Engineer: What surface does this minibinder cover? The target is a PPOX class F420-dependent oxidoreductase from Kineococcus.

Target sequence: MSAPSGARPPAAFTALGAERFVSLTTFRRDGGAVATPVWIARLGEDLVVTTPAGSGKLKRLRHDTRVLLSPCGRFGEVTPGAPVVEAVAEVLGHDRDHPEEAAAVRSKYGLEHRIVVPVEALVRRRRRESTERIVLRLRPRPLSG

Starting binder: EDEFLEKILKLFEKEIEEFKKKNPDANEKEAKSYVLKILQKRMEEAKREGDEELYNVLKYLYEKFYSNQ

This is the structural model for those sequences.
């Protein structure tokens, strides 16, 4: 039985916003899956992630917006039996242009965000890479087709 | 030394002061240990990722910040 369209996000989806780390799976053009741990925050009925502009996830999302989400440890370890939640990722753009979303992540991770992000930016600057961060908005996969 | 590294160390000092304001029972040693623990966690991640440059920058900052008593 298919679920009705327009339903509220599943509780398993919104609960991911309380996890310290979530494994975000994105897909290559050949269908290969790449799972990486991310910082994630809830914003209303959505989930938000920020990631460096040069991240491989952004390249993969240009091809395929489907993602899988699971609670995980800091290195991406997924507990056996953990839920796998299907979602769709929308690349919103630079964090400075999406202040509510960026603030949700900054507020959740507090001091760790304020310490780590500048150091990562320094390293990227030394590599002559972008120091921009990109906001991803995640929503449950639409059920209607 | 890199000018940006010094700015980051000053940022760490600012964060210590903000932490102490929000945690009045915490002394400077406790606040400093939070920053050091955050740096150490990110160093472990960088090593596992194979990001040698990030690891080395984090290690430098850790050691400089640790030795500033």
């Amino acid at each position: 039985m298919s679920a009705p369209s327009g339903a509220r996000p599943p509780a398993a989806f919104t609960a991911l916003g309380a996890e310290r780390f979530v494994s975000l799976t994105t897909f290559r053009r050949d269908g290969g899956a790449v799972a990486t741990p991310v910082w994630i925050a809830r914003l209303g009925e959505d989930l938000v992630v920020t990631t460096p502009a040069g991240s491989g996830k952004l390249k993969r999302l240009r091809h395929d917006t489907r993602v899988l989400l699971s609670p995980c440890g800091r290195f991406g370890e997924v507990t056996p039996g953990a839920p796998v939640v299907e979602a769709v990722a929308e690349v919103l753009g630079h964090d400075r242009d999406h202040p509510e979303e960026a603030a949700a992540v900054r507020s959740k991770y507090g001091l760790e965000h304020r310490i780590v992000v500048p150091v990562e930016a320094l390293v990227r600057r030394r590599r002559r890479e972008s120091t921009e961060r990109i906001v991803l908005r995640l929503r449950p996969r639409p059920l209607s087709g | 030394e890199d000018e940006f590294l010094e700015k980051i160390l000053k940022l760490f000092e600012k964060e210590i002061e903000e932490f102490k304001k929000k945690n009045p029972d915490a002394n400077e040693k406790e606040a400093k240990s939070y920053v050091l623990k955050i740096l150490q966690k990110r160093m472990e991640e960088a090593k596992r990722e194979g990001d040698e440059e990030l690891y080395n920058v984090l290690k430098y900052l850790y050691e400089k910040f640790y030795s500033n008593q």

Analyst: Mainly a hydrophobic helical face: target L111, I115, P118, V119, L122 and V123, edged by charged residues, with R74 and F75 on a nearby loop. All structures and outcomes here are computed, not measured.

Engineer: Binder L5 touches target L122, E15 pairs with target R114, V35 meets target I115, and R48 meets target F75 and E77. Is L5V+E15D+V35L+R48M predicted to bind worse than the start?

Analyst: Yes, far worse. No reliable pose emerges, so contacts cannot identify the cause.

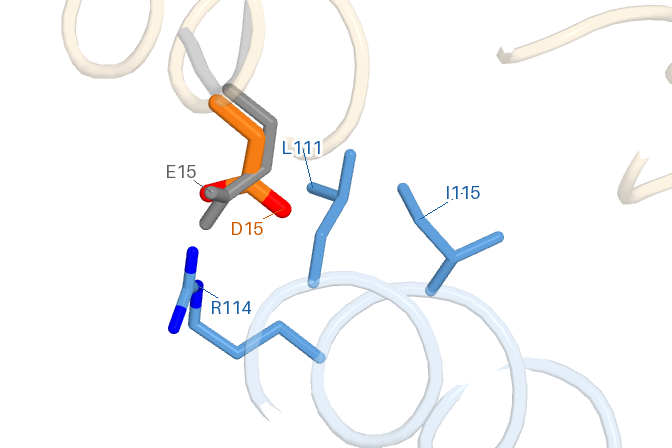
E15D overlaid on the earlier pose, with the old side chain gray, the new orange, and target L111, R114 and I115 blue. Dashes in these pictures mark polar contacts in a single prediction; only those that persist from model to model count as bonds in the text.

Engineer: F4 touches target L122 and R125, and L61 touches target V119. Can I order F4V+L61V without losing binding?

Analyst: No, predicted binding drops. V4 loses R125, and binder V57 replaces L5 against L122. The smaller side chains may pack less fully.

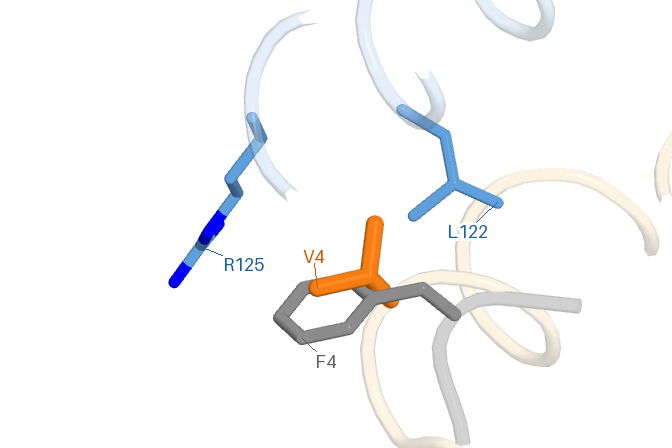
F4V with target L122 and R125.

Engineer: I8 sits against target P118, V119 and L122, while F19 has no steady contact. What is the predicted effect of I8L+F19Q on affinity?

Analyst: Positive, making this the best design so far. L8 keeps those partners and Q19 reaches target L111. Leucine may fit better, but neither mutation is isolated.

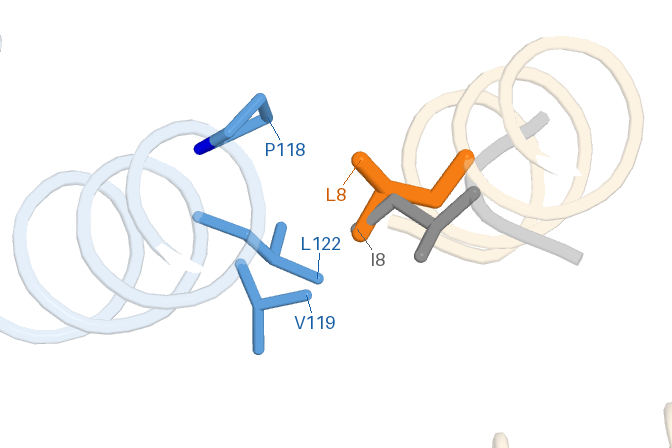
I8L with target P118, V119 and L122.

Engineer: K41 pairs with target E112 but lies near target R20. Is K41N worse?

Analyst: No, it is predicted to be better, and we keep it. N41 rests against target R74, and binder E44 gains target F75. Relieving repulsion near the arginines plausibly outweighs the lost salt bridge.

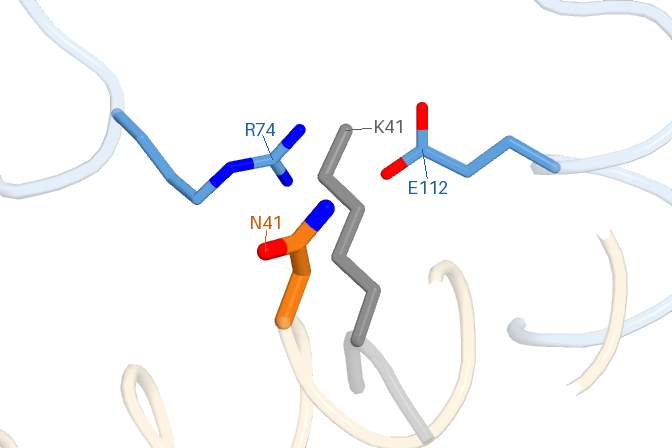
K41N with target R74 and E112.

Engineer: Y34 grazes target L111, I38 touches target L111, E112 and I115, N41 meets target R74, and V57 meets target V123. Is Y34W+I38Y+N41D+V57L safe to order?

Analyst: No, expect much weaker binding. The pose shifts: W34 moves to target R74 and E112, Y38 to V116 and V119, and L57 to L122. D41 has no steady partner, and binder L5 and L8 lose L122. Added bulk may displace the binder.

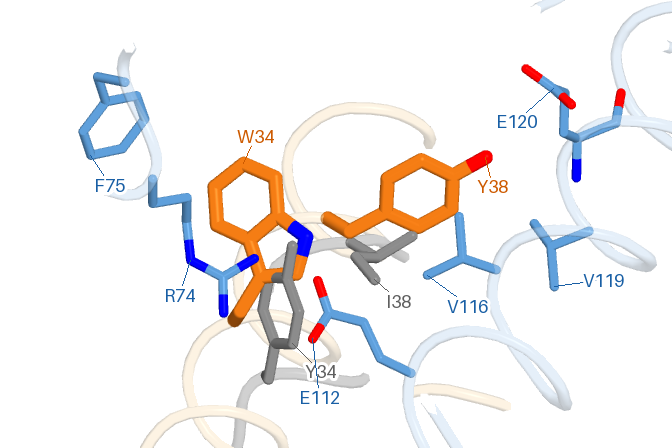
I38Y and Y34W, with the old binder overlaid on the new pose, beside target R74, F75, E112, V116, V119 and E120.

Engineer: R48 leans on target F75. How does R48K affect affinity?

Analyst: The prediction is neutral, so R48 stays. Lysine also touches F75, probably because both offer a long aliphatic stem.

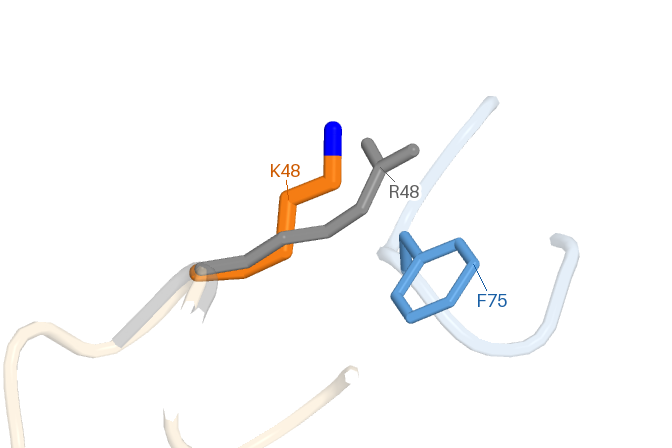
R48K with target F75.

Engineer: F4 contacts target L122 and R125, Q19 target L111, and E44 and R48 target F75. Is F4D+Q19F+E44D+R48H worse than the best design so far?

Analyst: No, predicted binding improves, and all four carry forward. D4 keeps only L122, while the others retain their partners. A more negative binder may suit the arginine-rich surroundings, though no single mutation can be credited.

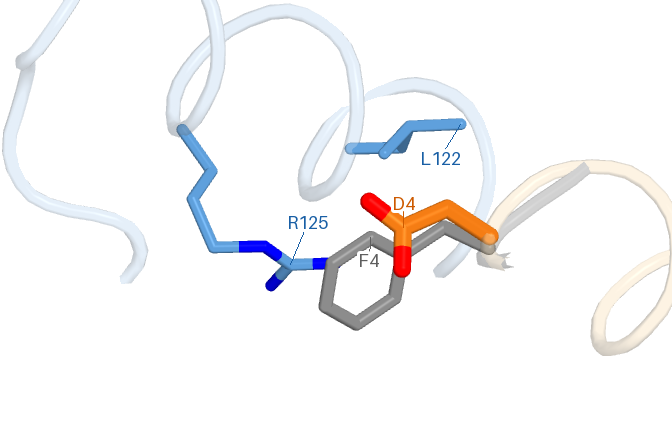
F4D with target L122 and R125.

Engineer: L5 rests on target L122. Can I order L5Y without worry?

Analyst: Yes, predicted binding holds steady. Tyrosine keeps L122 and hydrogen-bonds to target R126, perhaps too exposed a bond to help. L5 stays.

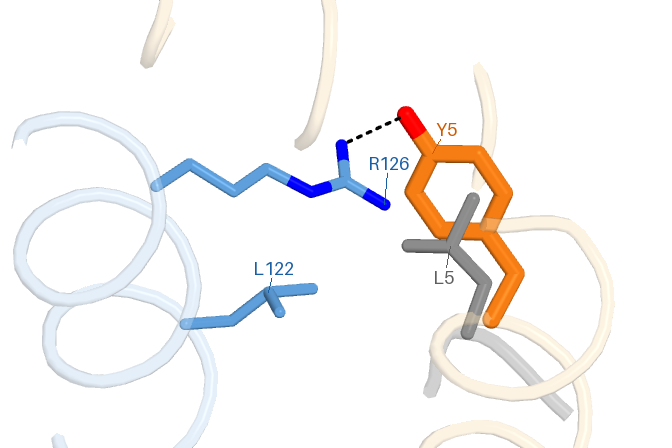
L5Y with target L122 and R126.

Engineer: Y34 touches target L111. E45 touches target F75 and pairs with R74, near the like-charged E112. Is Y34P+E45M positive, negative or null?

Analyst: Null in the prediction, so it isn't adopted. P34 only grazes L111, and M45 meets target F21 and R74. Binder D44 takes over the salt bridge and N41 hydrogen-bonds to R74, possibly offsetting contacts lost along the first helix.

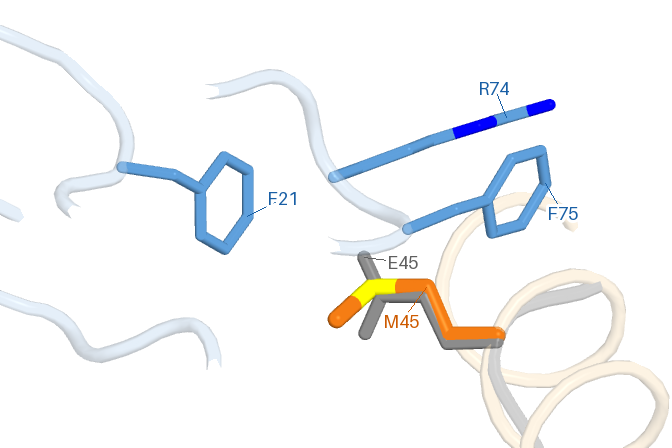
E45M with target F21, R74 and F75.

Engineer: F12 covers target I115 and V119, and L58 also meets V119. Does F12H+L58V bind worse?

Analyst: Yes, according to the prediction. H12 keeps only I115 and V58 scarcely reaches V119, suggesting that this valine needs hydrophobic cover.

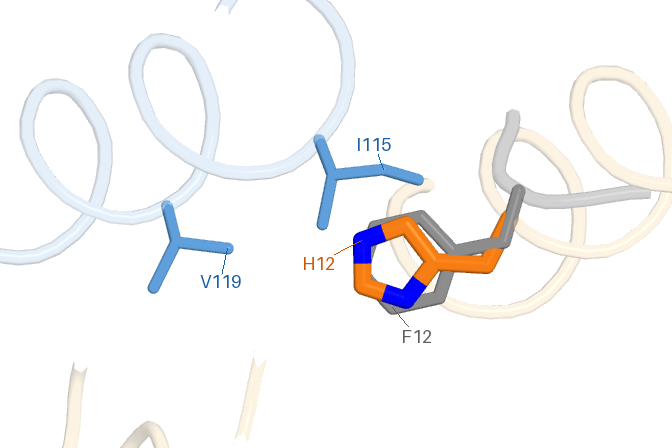
F12H with target I115 and V119.

Engineer: D4 touches target L122, and V57 target V123. Can I safely order D4V+V57L?

Analyst: No, expect a drop. V4 keeps L122, and L57 spreads across target V119, L122 and V123. Binder L5 loses L122, and L8 loses V119 and L122. Those losses also accompany the earlier V57L variant, so leucine may crowd its neighbours.

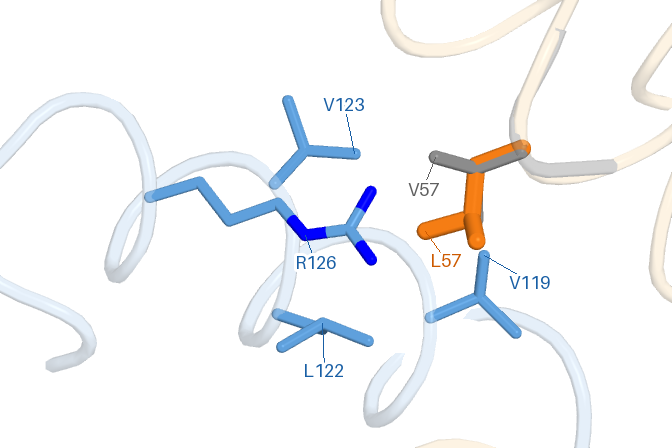
V57L with target V119, L122, V123 and R126.

Engineer: F19 lies against target L111. What does F19L do to affinity?

Analyst: Essentially nothing is predicted, and F19 stays. Leucine seems sufficient to cover L111, although binder V35 loses target I115.

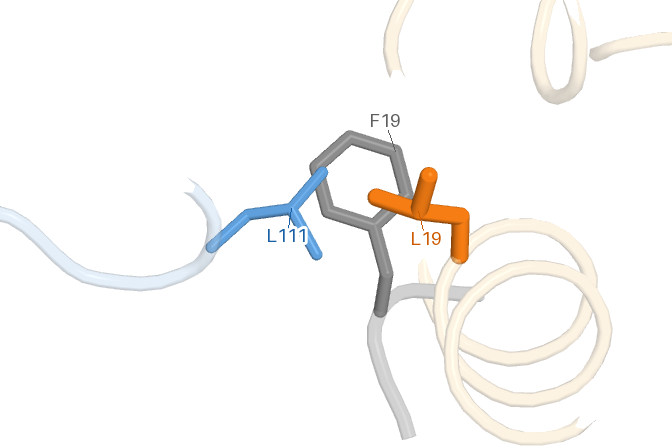
F19L with target L111.

Engineer: L8 nestles among target P118, V119 and L122. Is L8K worse?

Analyst: Yes, far worse in the prediction, with no dependable pose. Burying a charge in this hydrophobic patch is probably too costly.

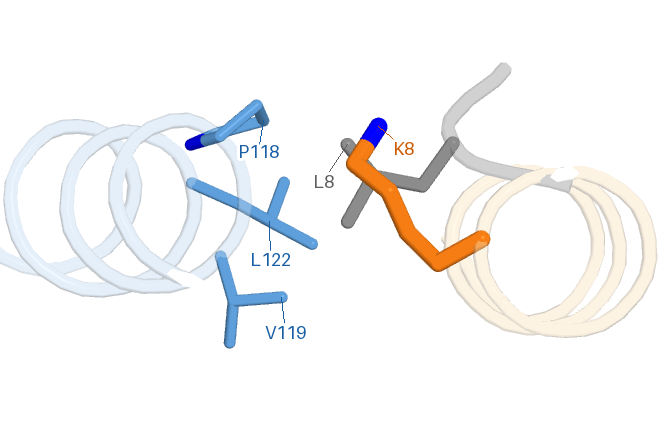
L8K with target P118, V119 and L122.

Engineer: E1's backbone hydrogen-bonds to target R126, L39 touches target I115, E45 pairs with target R74, and L54 meets target E120 and V123. Can I order E1R+L39H+E45K+L54F without risk?

Analyst: No, predicted binding falls sharply. R1 and H39 lack steady contacts, K45 merely brushes target F75, and F54 keeps its partners. Positive charges near arginines and lost cover on I115 could both contribute.

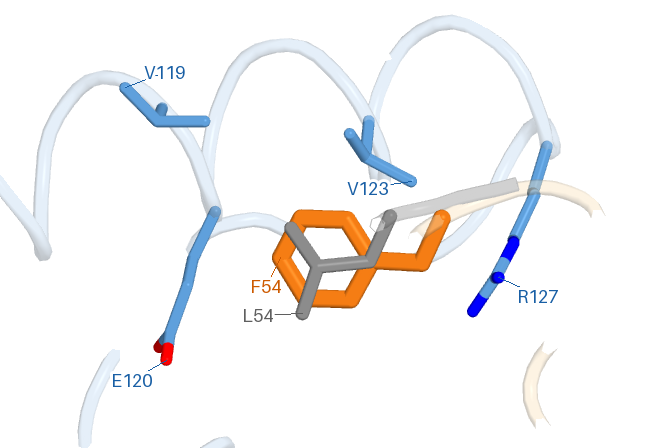
L54F with target V119, E120, V123 and R127.

Engineer: Y34 contacts target L111. Which way does Y34H move affinity?

Analyst: Neither way, as modelled, so Y34 stays. Histidine hardly reaches L111 and binder F19 loses it, suggesting these contacts are peripheral.

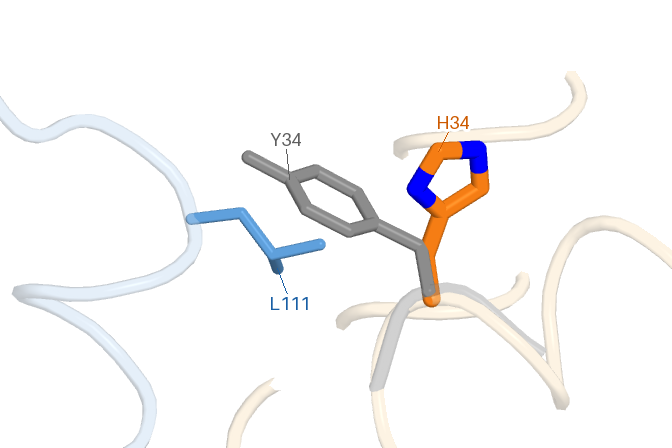
Y34H with target L111.

Engineer: E1 bonds to target R126, E15 pairs with target R114, V35 touches target I115, and L61 target V119. Is E1Q+E15D+V35I+L61M worse?

Analyst: Yes, it is predicted to be weaker. Q1, D15 and M61 keep those interactions, while I35 only skims target L111 and I115. Binder L11 loses target P118 and F12 loses V119. Shorter aspartate might tug the first helix, but this step doesn't isolate it.

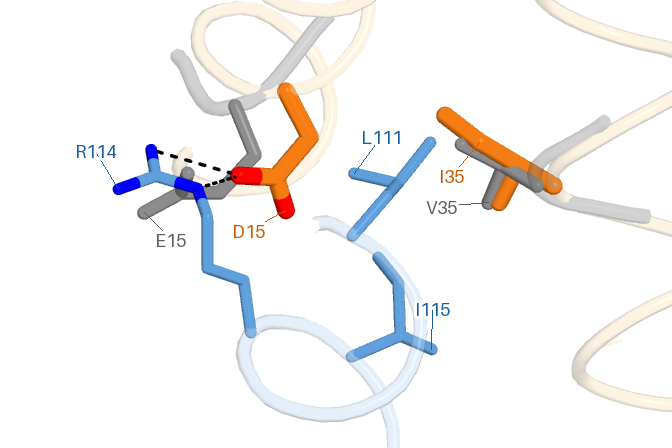
E15D and V35I with target L111, R114 and I115.

Engineer: V35 meets target I115, and E53 touches target V123 and pairs with R127. Can I order V35A+E53R and keep binding?

Analyst: Yes, it should hold, with no predicted gain to carry forward. A35 hardly touches I115, and R53 lies against R127 despite their like charges. That salt bridge may be exposed and dispensable.

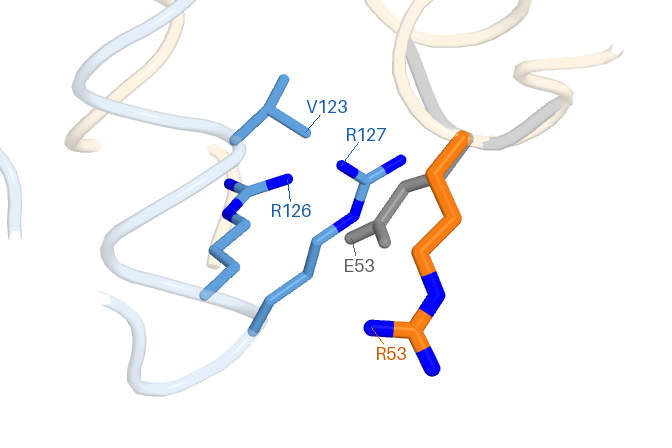
E53R with target V123, R126 and R127.

Engineer: I38 contacts target L111, E112 and I115, and H48 target F75. What is the effect of I38H+H48L?

Analyst: Negative for predicted affinity. L48 keeps F75, but H38 loses I115 and binder F19 loses L111. Polar histidine probably suits this hydrophobic spot poorly, though the mutations aren't separated.

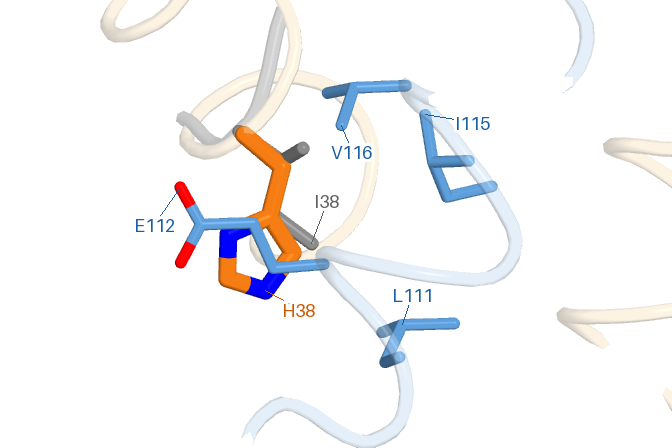
I38H with target L111, E112, I115 and V116.

Engineer: Which design is best overall?

Analyst: The one from step seven, carrying F4D+I8L+K41N+E44D+R48H, with position 19 back to phenylalanine. It has a confident modelled interface and far better predicted binding than the start.

Final sequence: EDEDLEKLLKLFEKEIEEFKKKNPDANEKEAKSYVLKILQNRMDEAKHEGDEELYNVLKYLYEKFYSNQ

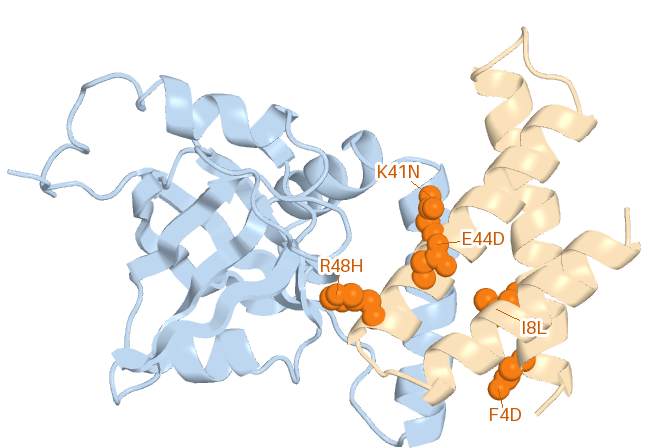
The final complex, with the target pale blue, the binder pale orange, and side chains differing from the start as orange spheres.

Engineer: What does this target want from a binder?

Analyst: The predictions favor hydrophobic cover over target I115, P118, V119 and L122, supplied by binder L8, F12, I38, L39, L58 and L61, with a compact V57 alongside. Around that core, they favor neutral asparagine over lysine at binder position 41. The best design also pairs binder E15 with target R114 and R42 with target E120, and places acidic residues near target R74. Binder positions 19, 34, 48 and 53 tolerate some substitution.

Above all, the predictions argue against lysine at binder position 8. Less certainly, since these mutations come in groups, they disfavor histidine at 12, 38 or 39, aspartate at 15, valine at 58 or 61, and extra bulk at 38 or 57.